Designing an antibody against an acidic patch on a Rieske domain

A surface crowded with carboxylates is awkward to bind, because each one that gets covered loses water and needs a new partner. This site, on a bacterial Rieske domain-containing protein, is made mostly of loops and mixes acidic side chains with histidines and a few hydrophobic groups.

Target: MHRVCPLADLDEGKPFAVELADTPVVLVRQGEQVHALRDECTHAEVSLSEGELTRNGLECWLHGSCFDLRTGAPSTPPATEPVPVYAVTVIDGDVHVDVDTRTN

Starting antibody Fv: VH: EVQLVESGGGLVQPGGSLRLSCAASGFTSNNVNMNWVRQAPGKGLEWVSWIRYDGSSTYYADSVKGRFTISRDNAKNSLSLQMNSLRDEDTAVYYCARPNDYDTDGYMDVWGQGTTVTVSS VL: DIQMTQSPSSVSASVGDRVTITCRASQGISRVLAWYQQKPGKAPKFLIYAASTLQSGVPSRFSGSGSGTDFTLTISSLQPEDFATYYCLQLKRRPPTFGGGTKVEIK

Folding the sequences together gives this model.
Amino acid sequence: MHRVCPLADLDEGKPFAVELADTPVVLVRQGEQVHALRDECTHAEVSLSEGELTRNGLECWLHGSCFDLRTGAPSTPPATEPVPVYAVTVIDGDVHVDVDTRTN
Amino acid sequence: EVQLVESGGGLVQPGGSLRLSCAASGFTSNNVNMNWVRQAPGKGLEWVSWIRYDGSSTYYADSVKGRFTISRDNAKNSLSLQMNSLRDEDTAVYYCARPNDYDTDGYMDVWGQGTTVTVSS
Amino acid sequence: DIQMTQSPSSVSASVGDRVTITCRASQGISRVLAWYQQKPGKAPKFLIYAASTLQSGVPSRFSGSGSGTDFTLTISSLQPEDFATYYCLQLKRRPPTFGGGTKVEIK
Repeated sequence: MHRVCPLADLDEGKPFAVELADTPVVLVRQGEQVHALRDECTHAEVSLSEGELTRNGLECWLHGSCFDLRTGAPSTPPATEPVPVYAVTVIDGDVHVDVDTRTN
Repeated sequence: EVQLVESGGGLVQPGGSLRLSCAASGFTSNNVNMNWVRQAPGKGLEWVSWIRYDGSSTYYADSVKGRFTISRDNAKNSLSLQMNSLRDEDTAVYYCARPNDYDTDGYMDVWGQGTTVTVSS
Repeated sequence: DIQMTQSPSSVSASVGDRVTITCRASQGISRVLAWYQQKPGKAPKFLIYAASTLQSGVPSRFSGSGSGTDFTLTISSLQPEDFATYYCLQLKRRPPTFGGGTKVEIK
């Protein structure tokens, strides 16, 4: 479990990149909830944190595949495999991520 | 035959403006992200700008931010680069580039032959 | 920005020689790397993507390898049409960045 940052430091819907124990992670805040995904598109390994949150999920900037924040599942081609989603806990206003515990 | 053709280059004084165009033809799909890349005389390649397939998002090299504007007209299958406040260091051949049809990797596969911009007093 | 350092800047070689060109990224880029060939007065030609995958129509004497920060392009037996400048490109993160180029010249 890694303490990453205060929840208040995360802007709504804006991808935030961090590396935790050599694992690239992208955080996306939606209200009081934070999603943590591997910061790597499953199609071409491009950093997902460079993309944008859309209503269909987090979009890869290079190919346009969208990944559901909760399940990691791609909703559009070319990606066909889900991105790892990691466990997140907010403790005393701080975001904690466990890169060893996938939720999907 | 897929093709990209740049136009609009020319000689311009420092501080001047030019608008480059890139016309795409022969592609099965035009719903792809587009790029401008430039090459100064005798120098290497420098990425300049990128635009999302629907025009909703753009990105620029630091060297051109605030001076250049990328845009696209998907009804005409055309890409543009408006260049303002031109400087001597903007002298280059300008290429447009995009992925090929059905290229799912997004790399710059297809390039035009380029259009030359010369900024000189 | 990810800096791509390409070496050597030039190489003199004869037809039939094995030529190796290297590209080093300032941070890890996985395998999100392409190689381009450019002849004077021409647009770059796409050779290799995903570090090692040859584009359709590229001769098998070209090969790419590497992952992370260190990448190579190899021409196993140089041909007359291979005298050109070669560039690597990373697309892992924006902005995309090219290496400085390697000019392959006739000896």

Numbering is sequential along each chain. All structures and binding effects here are computed, not measured. Each variant is built on, and compared with, the best design so far.

What does heavy-chain S57D/G106S with light-chain P96S do? S57 hydrogen-bonds to target E52, the G106 backbone bonds to target H63, and P96 rests against target W61.

Result: The change is computed to be about neutral and is not kept. D57 brings a like charge near E52, while S106 and S96 only graze their partners. Heavy-chain Y107 gains contact with target L62, which may offset these losses.

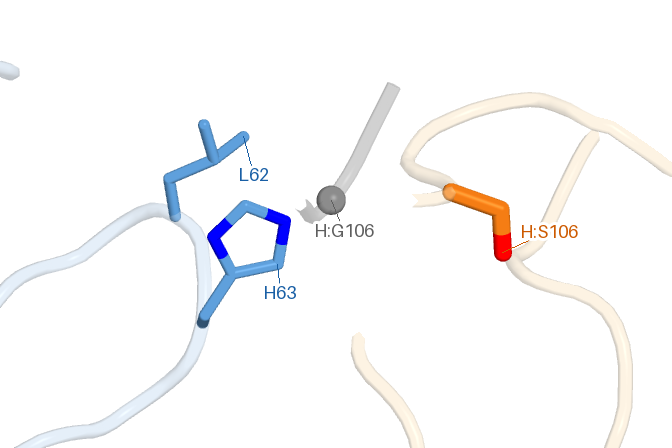
Heavy-chain G106S, with the old residue in gray, the new in orange, and target L62 and H63 in blue. The close-ups each come from a single predicted structure, whose polar contacts are dashed; the text counts only contacts that most of the models share.

How does light-chain S30N/R31E/R93E fare? S30 hydrogen-bonds to target E40, and the R31 backbone to target E45. R93 forms salt bridges with target D39 and E50 and hydrogen bonds with target S47 and S49.

Result: This variant is computed to be strongly unfavorable, with no reliable binding mode. Putting glutamates beside so many acids probably causes repulsion.

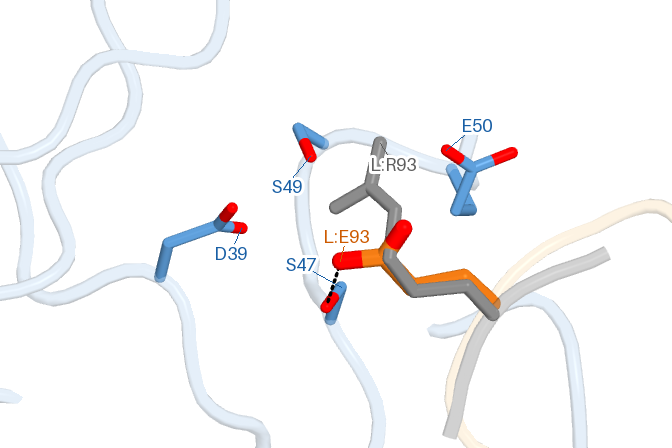
Light-chain R93E beside target D39, S47, S49 and E50.

What about heavy-chain S57P with light-chain R93Y? These replace the serine bonded to target E52 and the arginine bridging target D39 and E50.

Result: The pair is computed to be unfavorable. The antibody cannot be placed with confidence, though lost polar contacts are a plausible cause.

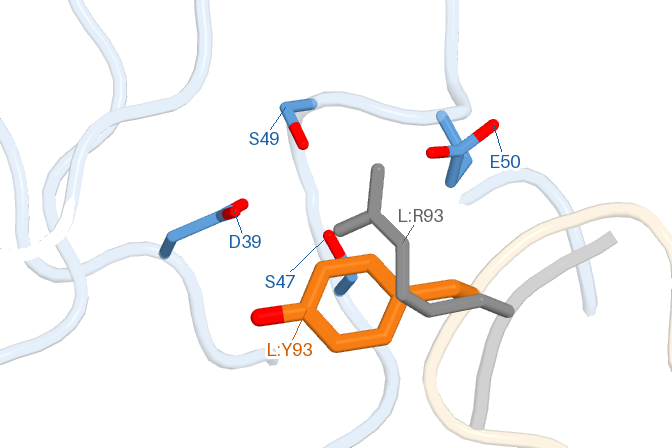
Light-chain R93Y near target D39, S47, S49 and E50.

What follows from light-chain R31L/R94K? R31 binds target E45 through its backbone, while R94 hydrogen-bonds to the target's E50 backbone and lies against target W61.

Result: Predicted binding is essentially unchanged, so the starting design stays. K94 retains both contacts and also leans on E50. L31 only brushes E45, but light-chain S30 gains a hydrogen bond to that glutamate, perhaps compensating.

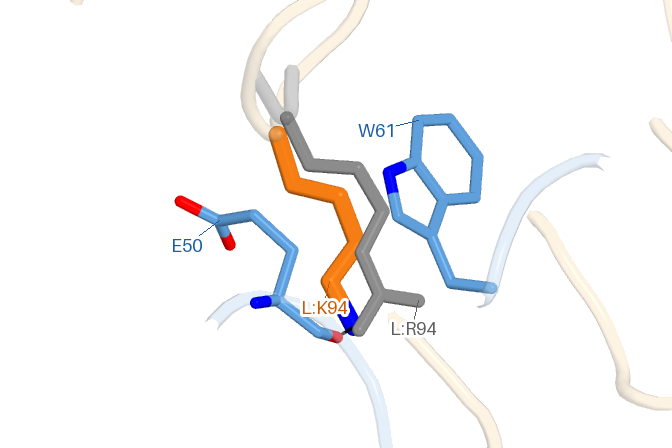
Light-chain R94K with target E50 and W61.

How about heavy-chain T104S/D105G with light-chain R94T? T104 skims target H43, H63 and P78, D105 hydrogen-bonds to both histidines, and R94 contacts target E50 and W61.

Result: The computed effect is unfavorable, and the docking is uncertain. The shorter residues may fail to reach the old partners.

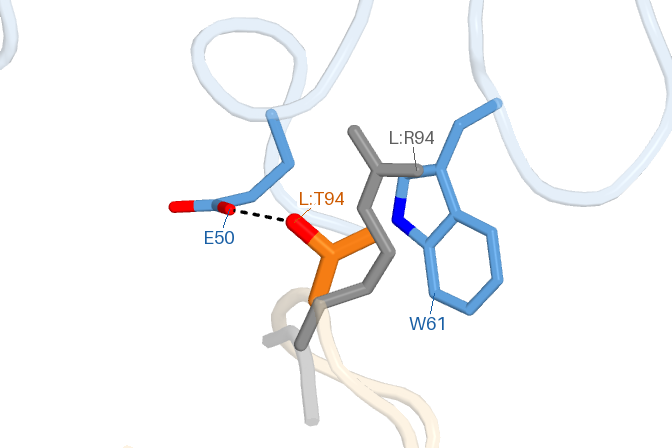
Light-chain R94T next to target E50 and W61.

What happens with heavy-chain W50Y and light-chain S30T/R94K? W50 and R94 both touch target W61, and S30 meets target E40 and E45.

Result: Together they are computed to be highly unfavorable, leaving no dependable model of the complex. R94K was tolerated earlier, so suspicion falls on the smaller ring of Y50, the branching of T30, or the combination.

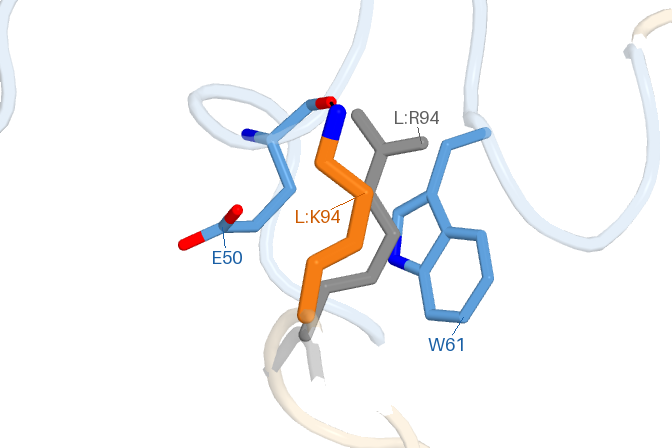
Target E50 and W61 around light-chain R94K.

Where does heavy-chain R52H/G106L lead? R52 makes a salt bridge with target E59, and the G106 backbone binds target H63.

Result: A large unfavorable shift is computed, with no clear binding arrangement. Histidine, shorter and mostly uncharged, probably cannot sustain the bridge, and leucine may crowd a spot where serine fits.

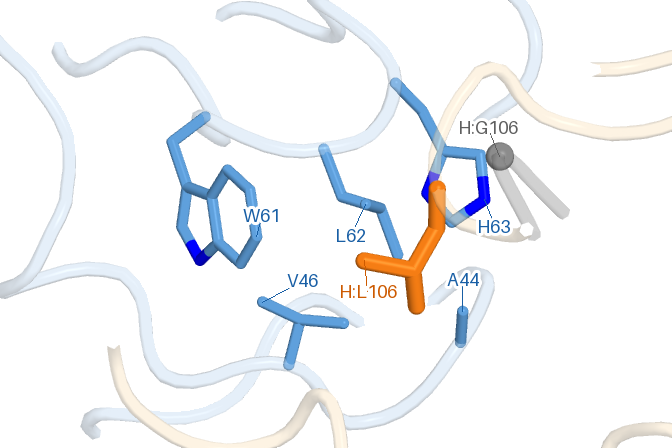
Heavy-chain G106L laid onto the earlier design's pose, among target A44, V46, W61, L62 and H63.

What does light-chain R93N/R94K bring? R93 reaches target D39, S47, S49 and E50, and R94 touches target W61 and the E50 backbone.

Result: The pair is computed to be favorable and becomes the best design so far. N93 keeps the S47 hydrogen bond and rests on E50, while K94 keeps the backbone bond and lies against E50 and W61. Position 93 loses its salt bridges, so the contacts do not readily explain the gain. Perhaps a compact amide is cheaper to hold still and strip of water than arginine.

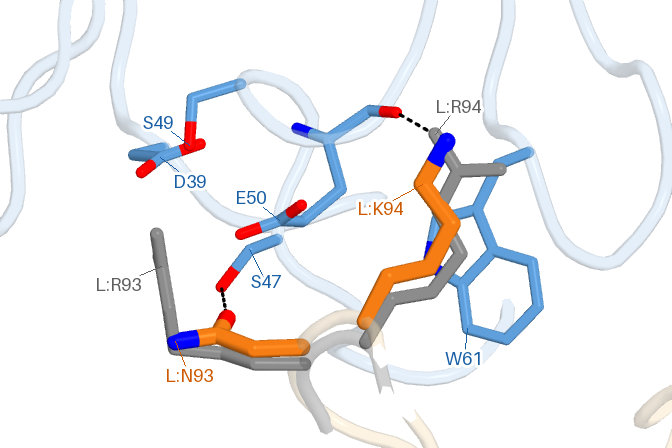
Light-chain R93N/R94K with target D39, S47, S49, E50 and W61.

How does light-chain S30A/L91I/K92N compare? S30 bonds to target E40, and L91 touches target W61 and L62. K92 forms a salt bridge with E40, contacts target V46 and hydrogen-bonds to the target backbone at E45 and S47.

Result: It is computed to be very unfavorable, and no trustworthy pose emerges. Removing both partners of E40 is a likely reason, although isoleucine's different shape could contribute.

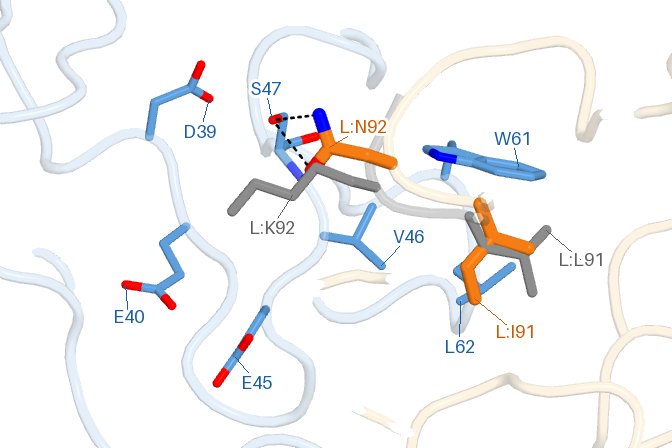
Light-chain L91I/K92N near target E40, E45, S47, W61 and L62.

What comes of heavy-chain N33I/D105H with light-chain N93L? N33 hydrogen-bonds to the target backbone at W61 and L62, D105 now rests against target H43, and N93 bonds to target S47.

Result: The prediction is sharply unfavorable, with the interface unresolved. Isoleucine and leucine side chains cannot make the asparagines' hydrogen bonds, and histidine may fit poorly beside H43.

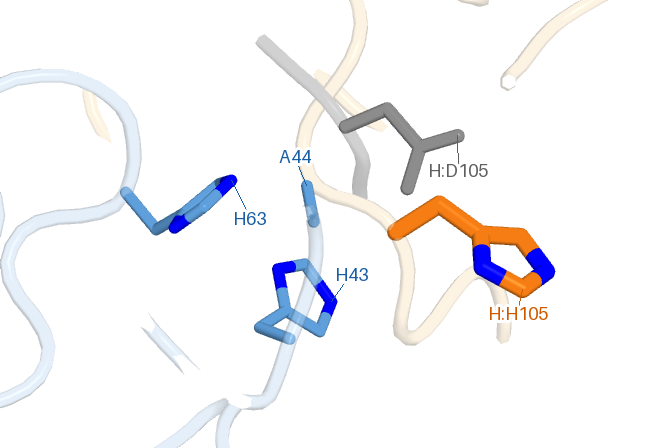
Heavy-chain D105H beside target H43, A44 and H63.

What is the effect of heavy-chain R52S/S57D? R52 pairs with target E59, and S57 with target E52.

Result: These mutations are computed to be unfavorable. S52 makes no lasting contact, D57 sits near the like charge of E52, and heavy-chain N33 loses its bond to target W61. Since S57D also appears in a neutral variant, the missing salt bridge may matter more.

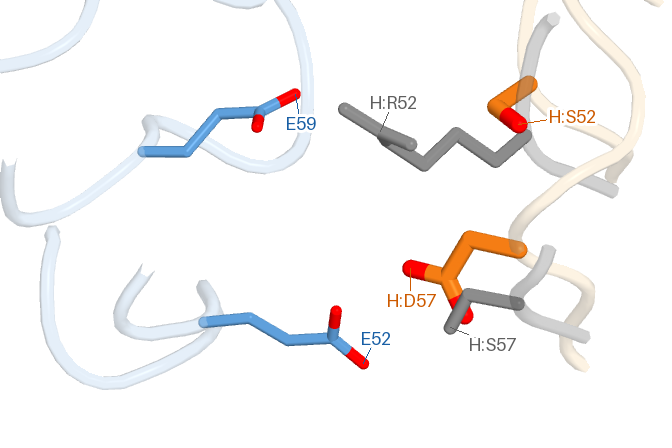
Heavy-chain R52S/S57D with target E52 and E59.

How does heavy-chain T104A/G106I perform? In the best design so far, T104 sits against target P78, and G106 lightly touches target L62 and H63.

Result: The variant is computed to be strongly unfavorable and has no settled orientation. As with leucine, bulk at 106 may cause crowding, though alanine could also weaken the P78 contact.

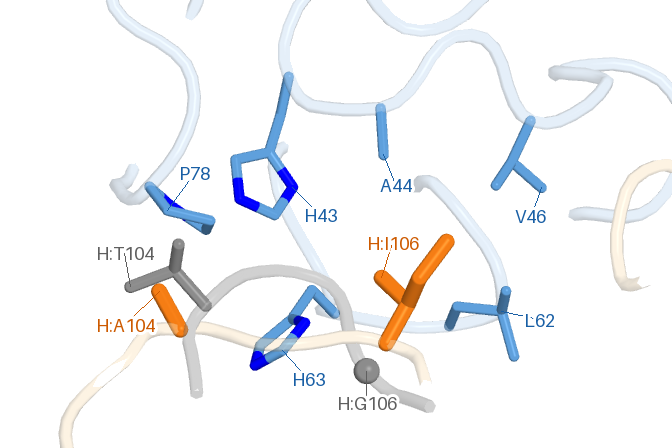
Heavy-chain T104A/G106I among target H43, L62, H63 and P78.

What if heavy-chain D109A accompanies light-chain N93R/K94R, restoring both arginines? D109 has no consistent target contact, N93 touches target S47 and E50, and K94 touches target E50 and W61.

Result: Computed binding is much less favorable, with no reliable complex to inspect. Undoing the earlier gain probably explains part of this, and D109A may act indirectly on its loop.

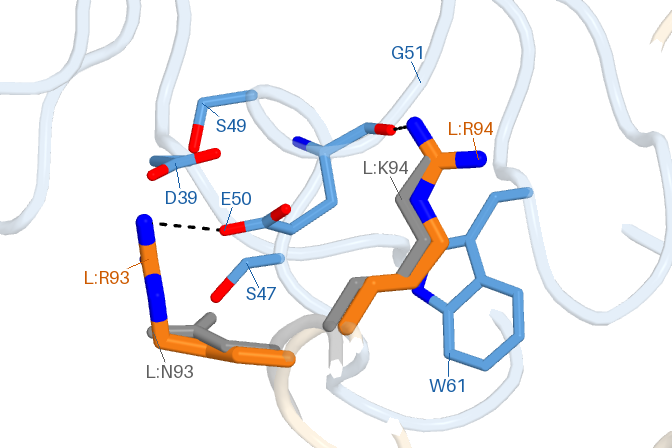
Light-chain N93R/K94R near target D39, S47, E50 and W61.

What about heavy-chain Y59F/D109S with light-chain K94R? Neither heavy-chain residue steadily touches the target, while K94 contacts target E50 and W61.

Result: This set is computed to be favorable and is carried forward as the best design so far. R94 preserves the lysine's contacts and adds a salt bridge to E50, possibly because no arginine at light-chain 93 competes for it. F59 and S109 still make no steady contact, but indirect contributions cannot be excluded.

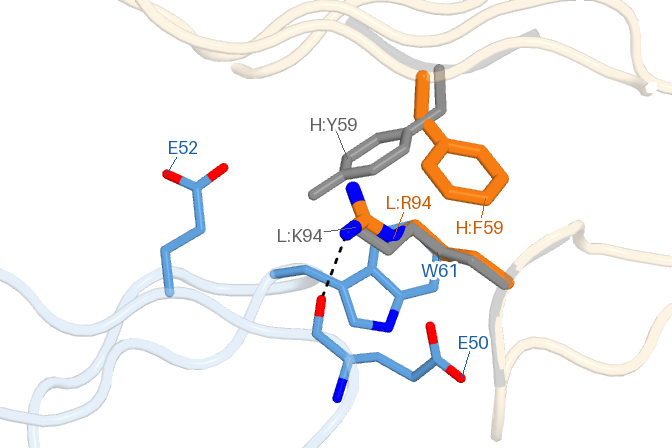
Light-chain K94R and heavy-chain Y59F with target E50, E52 and W61.

What does heavy-chain D105T with light-chain V32Y do? D105 lies against target H43 and hydrogen-bonds to it, and V32 nestles against target E45 and V46.

Result: The pair is computed to be highly unfavorable, and its placement is uncertain. Tyrosine may be too large for the valine's space, and threonine may lose the histidine bond.

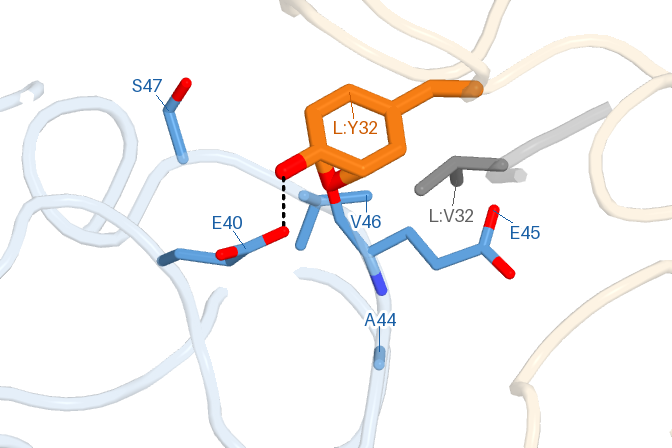
Light-chain V32Y beside target E40, A44, E45, V46 and S47.

The best design overall carries heavy-chain Y59F/D109S and light-chain R93N, with light-chain 94 back at arginine. It is computed to be far more favorable than the start, and its interface is predicted with moderate confidence.

Final design: VH: EVQLVESGGGLVQPGGSLRLSCAASGFTSNNVNMNWVRQAPGKGLEWVSWIRYDGSSTFYADSVKGRFTISRDNAKNSLSLQMNSLRDEDTAVYYCARPNDYDTDGYMSVWGQGTTVTVSS VL: DIQMTQSPSSVSASVGDRVTITCRASQGISRVLAWYQQKPGKAPKFLIYAASTLQSGVPSRFSGSGSGTDFTLTISSLQPEDFATYYCLQLKNRPPTFGGGTKVEIK

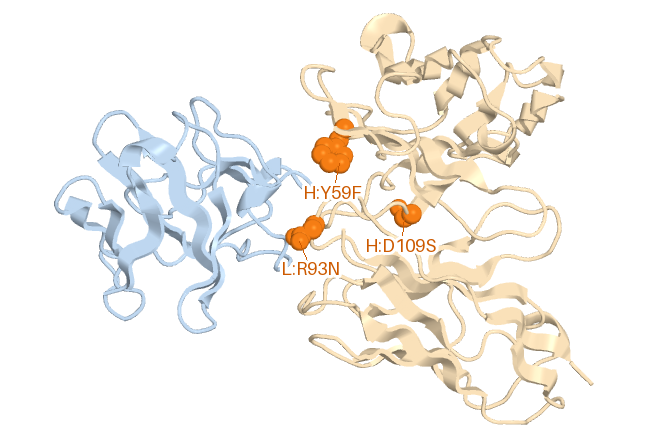
The final complex, with the target pale blue, the binder pale orange and side chains that differ from the start as orange spheres.

The predictions favor positive charges placed at specific target acids: heavy-chain R52 at E59, light-chain K92 at E40 and light-chain R94 at E50, where lysine is also tolerated. More charge is not automatically better, since the leading designs have a neutral asparagine at light-chain 93, facing target S47.

They also favor keeping heavy-chain W50 and light-chain L91 against the target's hydrophobic W61 and L62 patch, and light-chain V32 against target V46. Short polar side chains complete the interface: heavy-chain N33, S57, T104 and D105 meet target W61, E52, P78 and H43 respectively, and light-chain S30 meets target E40.

The predictions disfavor variants with bulk at heavy-chain 106 or light-chain 32, with acidic or hydrophobic residues at light-chain 93, or without the salt bridges to target E40 and E59. Because every variant combines mutations, these preferences for individual positions remain inferences.